Mutating a minibinder against a translation elongation factor-like protein

The target was a translation elongation factor-like protein from unclassified Candidatus Omnitrophota.

Target sequence: MKKKSAAKGKKRKSAAIGVVTHYFPNVKAAVVMLKKPLVVGEEVKFQGHTTNFSQKVTSMQINHRPLQRAKKGDEIGLEVNERVREHDLLLPAEERLASQSVNRPSVG

Starting binder sequence: SKEEALEELSRYLYREKRELEKLGASESERRELRAAIREVLEVVRRNLSADDIADMKRYFEVFGASSAEDFIRLLRRVIKKLQ

The predicted pose of the binder on its target:
Amino acid sequence: MKKKSAAKGKKRKSAAIGVVTHYFPNVKAAVVMLKKPLVVGEEVKFQGHTTNFSQKVTSMQINHRPLQRAKKGDEIGLEVNERVREHDLLLPAEERLASQSVNRPSVG
Amino acid sequence: SKEEALEELSRYLYREKRELEKLGASESERRELRAAIREVLEVVRRNLSADDIADMKRYFEVFGASSAEDFIRLLRRVIKKLQ
Repeated sequence: MKKKSAAKGKKRKSAAIGVVTHYFPNVKAAVVMLKKPLVVGEEVKFQGHTTNFSQKVTSMQINHRPLQRAKKGDEIGLEVNERVREHDLLLPAEERLASQSVNRPSVG
Repeated sequence: SKEEALEELSRYLYREKRELEKLGASESERRELRAAIREVLEVVRRNLSADDIADMKRYFEVFGASSAEDFIRLLRRVIKKLQ
């Protein structure tokens, strides 16, 4: 139990595209520090203690300029569909979908 | 303080307006920028705390625009979200 939980946490962090560094609650936008490249149009997942949702990246901003591609080390702005918090992870959506499907029992 | 945060946001938004107007803006766009900035400042004064107003200045520093038309659209979107 503890070993599975720790392994799952490590897998999430190593898969992370980035980490939320700021959230603008009044306009639902976030700043994310990237650990891996990100492209407009990608499906991503925000995950943290109170955060668990997926969305498409519809735009990204750096220094007042929209861009289509961002790389490791960039700090970007993007709109978010739901509330996020500092330290929440930005993950590829496909990994989380597959993990959830495997664990759901077939009961009535 | 709230008044200081409002003054800082106001100074920033009007500076951006002047910079974008130097790149080209019609008289209609100049009037719309002034009106939209005034409305943003009113909406944030009425609805947000000093800390939230300072946070909105940071938002505009990240999510600014490269043309008068785009800045008008951004300002109008913010007004709609805060109302």

All structures and outcomes described here were predicted by computation, not measured in experiments.

1. Y12A+Y59W changed two binder tyrosines. Tyr12 in helix 1 had hydrogen-bonded to target His64, and Tyr59 in helix 3 had rested against target Phe24, Val27 and Ala29. The thing to know about this pair is that it greatly weakened the predicted interaction. No reliable bound arrangement emerged, and the starting design remained the running best. Removing the hydrogen bond or crowding the interface with tryptophan could have been responsible.

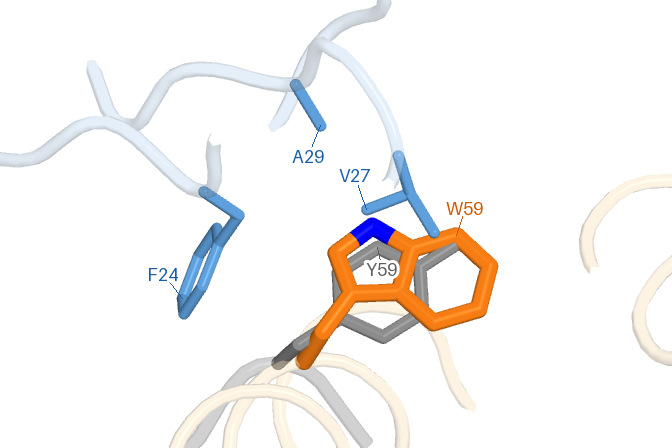
Y59W beside target Phe24, Val27 and Ala29, with the old side chain gray, the new one orange and target residues blue. The close-ups each come from a single predicted structure, whose polar contacts are dashed; the text goes by what most predictions agree on, which may be fewer bonds.

2. R58Y+V62I altered helix 3. Arg58 had hydrogen-bonded to target His22 and lain against it and Phe24, while Val62 had grazed target Gln61, His64 and Gly77. In this mutant, predicted binding was stronger than in the running best, and both mutations were kept. Tyr58 lacked the hydrogen bond but covered target His22, Phe24 and Val31, and Ile62 added faint contacts with target Val31 and Asn63. An aromatic ring plausibly suited this largely nonpolar strand surface, although neither mutation was tested alone.

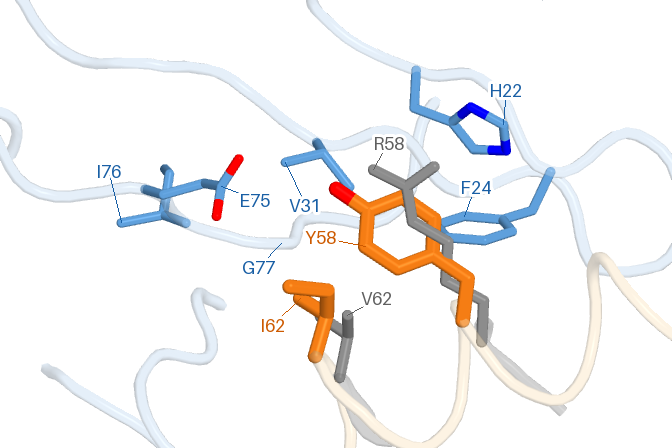
R58Y+V62I beside target His22, Phe24, Val31 and Gly77.

3. D52E+Y59F+F71Y spanned helices 3 and 4. Asp52 had brushed target Asn26, Tyr59 had covered target Phe24, Val27 and Ala29, and Phe71 had made no lasting contact. The predicted effect on binding was favorable, and all three mutations were carried forward. Their own contacts were unchanged and did not explain the gain. Elsewhere, binder Gly64 acquired a backbone hydrogen bond to target Gln61, while binder Glu61 lost one to target His64.

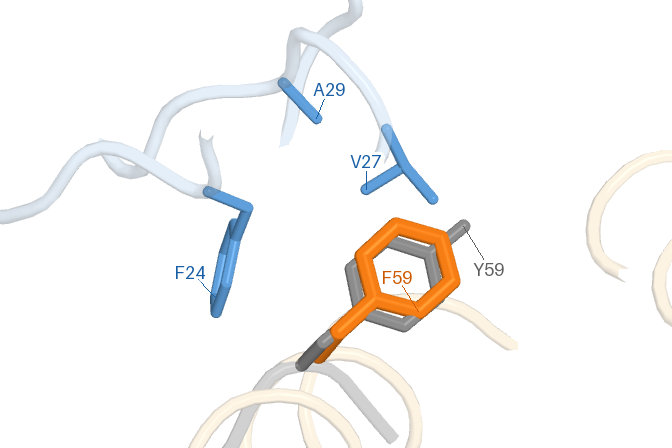
Y59F beside target Phe24, Val27 and Ala29.

4. Y14F+S66E replaced Tyr14 in helix 1, which had no stable target contact, and Ser66 in the loop after helix 3, which had skimmed target Arg65 and Pro66. Compared with the running best, the mutant was predicted to bind worse, and it was dropped. Glu66 pressed against both target residues and formed a salt bridge with Arg65, but binder Gly64 lost its bond to target Gln61. The charge pair may have come at the expense of loop geometry.

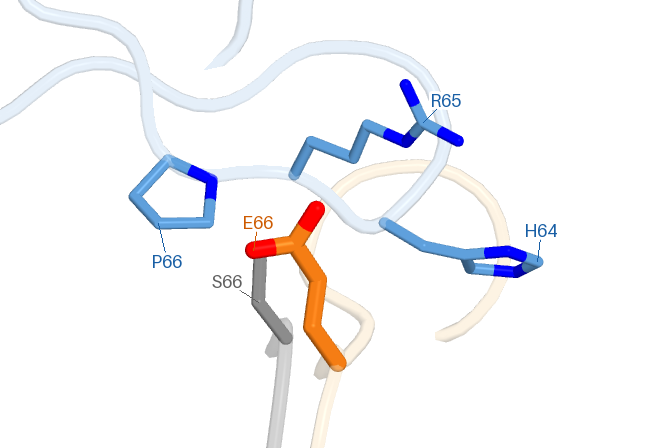
S66E beside target His64, Arg65 and Pro66.

5. E16R+E61Q replaced glutamates in helices 1 and 3, both lightly touching target His64. The main finding was a weaker predicted interaction, so neither mutation was kept. Arg16 lay against target His64, Gln61 grazed target Asn63 and His64, and binder Gly64 lost its bond to target Gln61. Making the binder more positive may have been unhelpful near the target loop carrying His64 and Arg65.

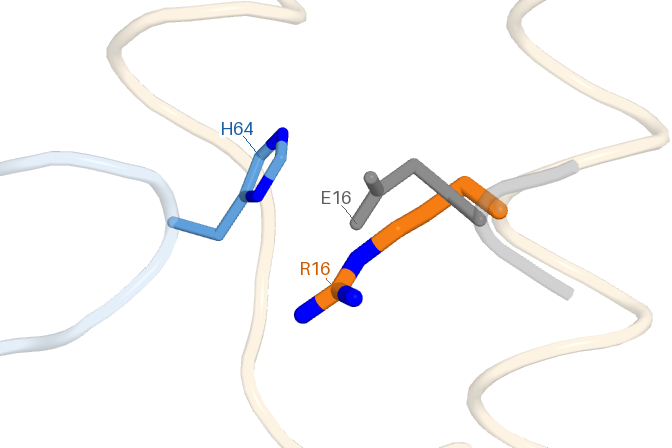
E16R beside target His64.

6. E61Q+S66E combined mutations at binder Glu61, which had brushed target His64, and Ser66, which had brushed target Arg65 and Pro66. In this mutant, modelled binding was weaker than in the running best, which stood. Binder Gln61 made a backbone-to-backbone hydrogen bond with target His64, and Glu66 met target Pro66 without the salt bridge. These contacts did not explain the decline.

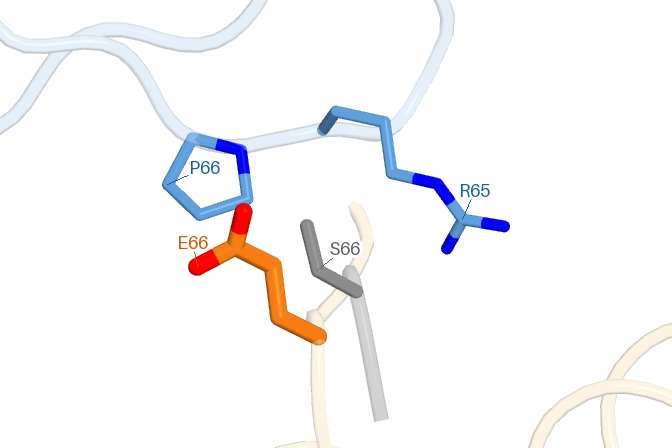
S66E beside target Arg65 and Pro66.

7. L20F+A65G changed Leu20 in helix 1, which had no persistent target contact, and loop residue Ala65, whose backbone had bonded to that of target His64. The predicted effect on binding was strongly unfavorable, and the pair was discarded. Gly65 only grazed target His64. Binder Glu61 gained a backbone bond to that histidine, but binder Gly64 and Lys81 lost their hydrogen bonds to target Gln61 and Val27, respectively. Glycine may have loosened the loop, or phenylalanine may have disturbed helix packing.

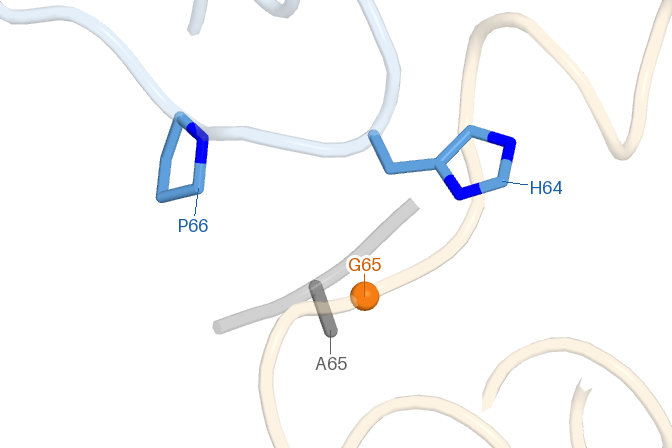
A65G beside target His64 and Pro66.

8. Y58L+G64T+A65V altered helix 3 and the loop. Tyr58 had covered target His22, Phe24 and Val31, while Gly64 and Ala65 had made backbone bonds to target Gln61 and His64, respectively. Against the running best, computed binding was judged far worse, and the mutant was dropped. Leu58 retained only target Phe24, Thr64 leaned on target His64, and Val65 scarcely reached it. Both the reduced coverage and the missing backbone bonds probably mattered.

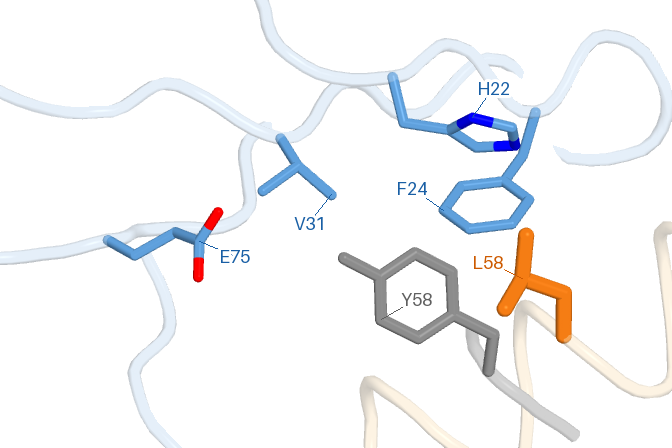
Y58L beside target His22, Phe24 and Val31.

9. F60Y+A65V replaced Phe60 in helix 3, which had skimmed target His64, and loop residue Ala65, which had bonded to that histidine's backbone. The point to note is that the pair greatly weakened the predicted interaction and was not kept. Binder Tyr60 and Glu61 gained backbone bonds to target His64, but Val65 lost its own, and Gly64 lost its bond to target Gln61. Together with mutants 7 and 8, this suggested that the loop preferred alanine at 65, although that position never changed alone.

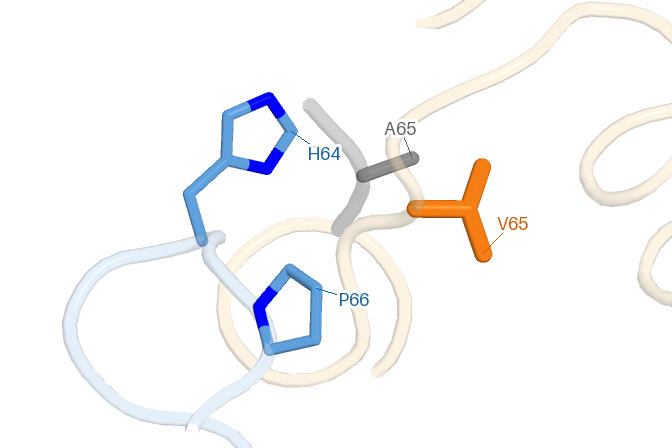
A65V beside target His64 and Pro66.

10. F59R+F63L exchanged two binder rings. Phe59 in helix 3 had contacted target Phe24, Val27 and Ala29, and Phe63 in the loop had nestled among target Phe24, Ala29, Gln61, Gly77 and Leu78. In this mutant, predicted binding was far weaker than in the running best, which was retained. The binder could not be placed with confidence. A charge at 59 and a smaller side chain at 63 probably matched this hydrophobic patch poorly.

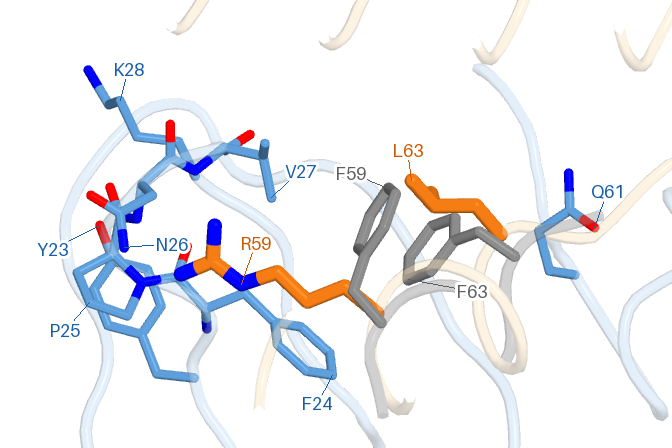
F59R+F63L laid onto the earlier design's pose, near target Phe24, Val27 and Gln61.

11. I62L+L82K changed Ile62 in helix 3, by then backbone-bonded to target His64, and Leu82 in helix 4, which had rested on target Asn26. The computed effect on binding was highly unfavorable, and neither mutation was retained. Leu62 kept the bond and packed against target Val31, which binder Tyr58 ceased to cover. Lys82 only brushed target Asn26, and binder Gly64 and Lys81 lost their hydrogen bonds to the target. Leucine may have displaced Tyr58, while lysine may have unsettled the end of helix 4.

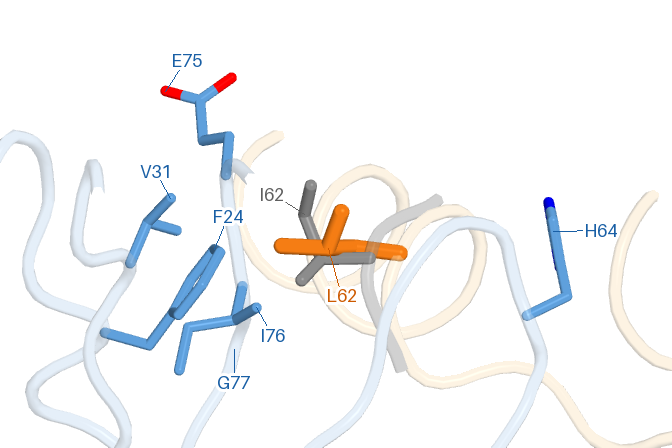
I62L beside target Phe24, Val31 and His64.

12. F59Y+I62V restored two starting residues in helix 3. Phe59 had covered target Phe24, Val27 and Ala29, and Ile62 had bonded to the backbone of target His64. Weighed against the running best, the mutant was predicted to bind better and took its place. Tyr59 and Val62 preserved those contacts, and Val62 also settled against target Val31. The smaller valine may have fitted more comfortably, but its contribution could not be separated from that of the tyrosine hydroxyl.

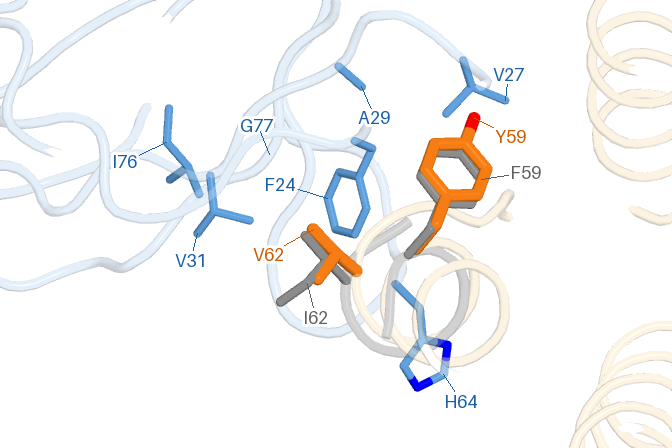
F59Y+I62V beside target Phe24, Val27, Ala29, Val31 and His64.

13. D55G+F63H replaced Asp55 in helix 3, which had hydrogen-bonded to target His22 and touched Phe24, and loop residue Phe63, seated among target Phe24, Ala29, Gln61, Gly77 and Leu78. The essential result was a much weaker predicted interaction, and the pair was rejected. No dependable complex emerged. Glycine removed a hydrogen-bonding side chain and may have destabilized the helix, while histidine was probably too polar for the phenylalanine's site.

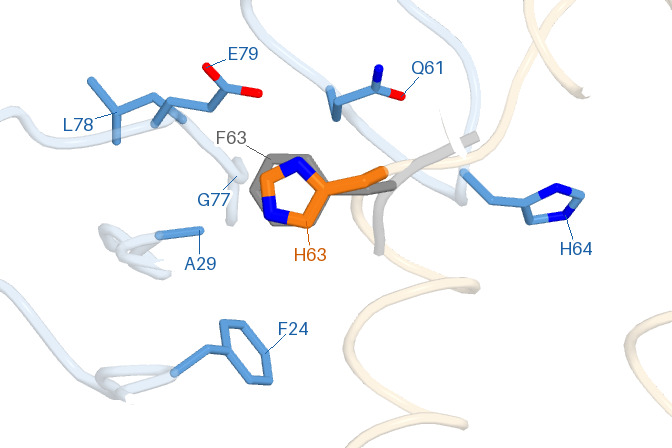
F63H laid onto the earlier design's pose, near target Phe24, Ala29, Gln61, Gly77 and Leu78.

14. V62D+F63S+S66T altered the end of helix 3 and the loop. Val62 had engaged target Val31 and His64, Phe63 had filled the site beside target Phe24 and Leu78, and Ser66 had grazed target Arg65 and Pro66. In this mutant, expected binding was far weaker than in the running best, which stayed unchanged. Its position on the target was uncertain, plausibly because two hydrophobic contact residues had become polar.

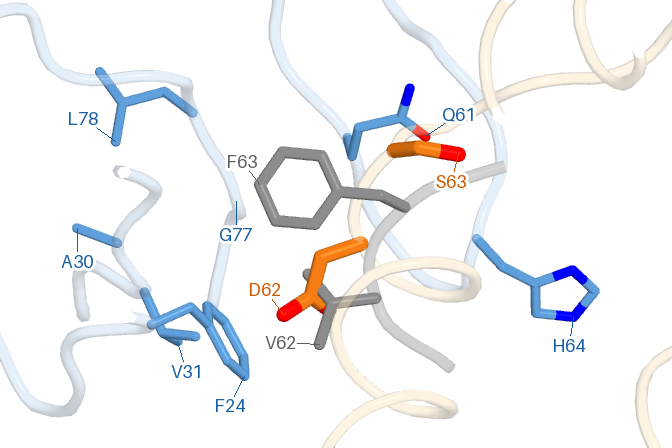
V62D+F63S laid onto the earlier design's pose, near target Phe24, Val31, Gln61, His64 and Leu78.

15. Y59I+E61R changed helix 3, where Tyr59 had lain on target Phe24, Val27 and Ala29, and Glu61 had regained a backbone bond with target His64. The predicted effect on binding was very unfavorable, and the mutant was set aside. No contacts could be assigned reliably. Branched isoleucine may have been a poor substitute for a flat ring, and the charge reversal may have added to the cost.

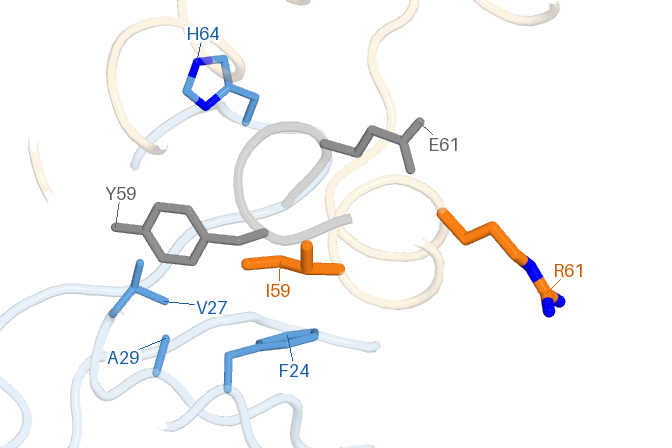
Y59I+E61R beside target Phe24, Val27, Ala29 and His64.

16. E16V+E61K replaced Glu16 in helix 1 and Glu61 in helix 3, both hydrogen-bonded to target His64 in the running best, the latter through its backbone. Compared with that design, modelled binding was judged far worse, and the pair was dropped. Val16 made no lasting contact, Lys61 only skimmed target Asn63, and binder Gly64 lost its bond to target Gln61. As in mutant 5, the result suggested a preference for acidic residues near this target loop.

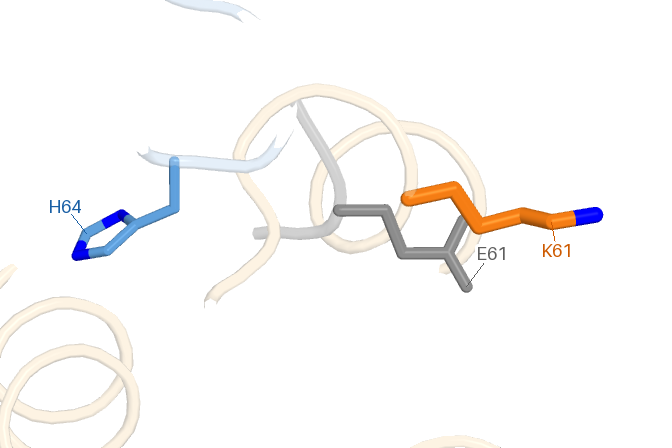
E61K beside target His64.

17. E16W+Y59T+E61L replaced the same two glutamates, partners of target His64, along with binder Tyr59, which had covered target Phe24, Val27 and Ala29. The thing to know about this combination is that it sharply weakened the predicted interaction and was not kept. No trustworthy binding arrangement was found. Losing aromatic packing and polar contacts together was a likely cause.

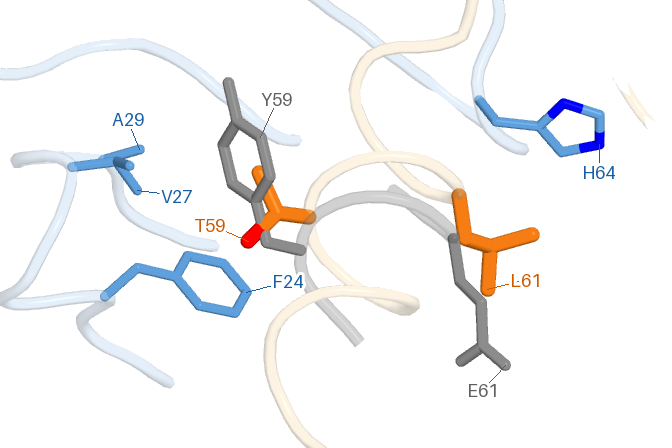
Y59T+E61L laid onto the earlier design's pose, near target Phe24, Val27, Ala29 and His64.

The best design overall was mutant 12, which differed from the start by D52E+R58Y+F71Y. It was predicted to bind far better than the starting design, with a confidently modelled interface.

Final binder sequence: SKEEALEELSRYLYREKRELEKLGASESERRELRAAIREVLEVVRRNLSADEIADMKYYFEVFGASSAEDYIRLLRRVIKKLQ

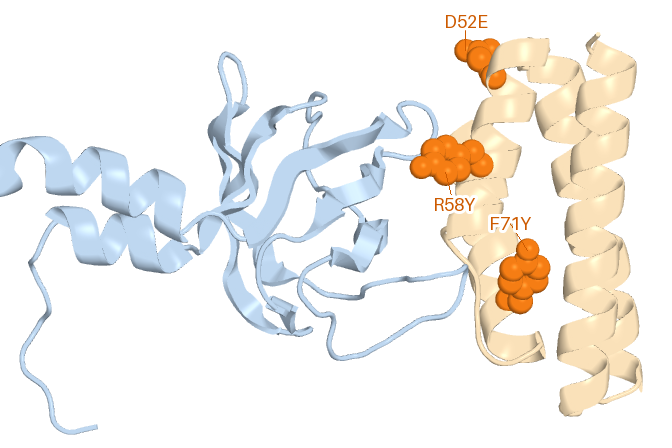
The whole final complex, with the target pale blue, the binder pale orange and the side chains that differ from the start as orange spheres.

The predictions favored a binder that covered the target's Phe24, Val27, Ala29 and Val31 with aromatic rings at binder positions 58, 59 and 63 and a compact valine at 62. Tyr58, Tyr59 and Phe63 made the best set, although phenylalanine was tolerated at 59. Around them, binder Asp55 hydrogen-bonded to target His22, binder Met56, Val78 and Lys81 surrounded target Val27, and binder Leu82 met target Asn26. Along the target loop from Gln61 to His64, the predictions favored backbone hydrogen bonds from binder positions 61, 62 and 64, with glutamates at 16 and 61 and the small loop residues Gly64, Ala65 and Ser66.

The predictions disfavored mutants that put nonaromatic residues or tryptophan at binder position 59, replaced Phe63, put leucine or aspartate at 62, removed those glutamates or resized the small loop residues, even when a salt bridge was gained. Because every mutant carried several mutations, these preferences at single positions remain inferences.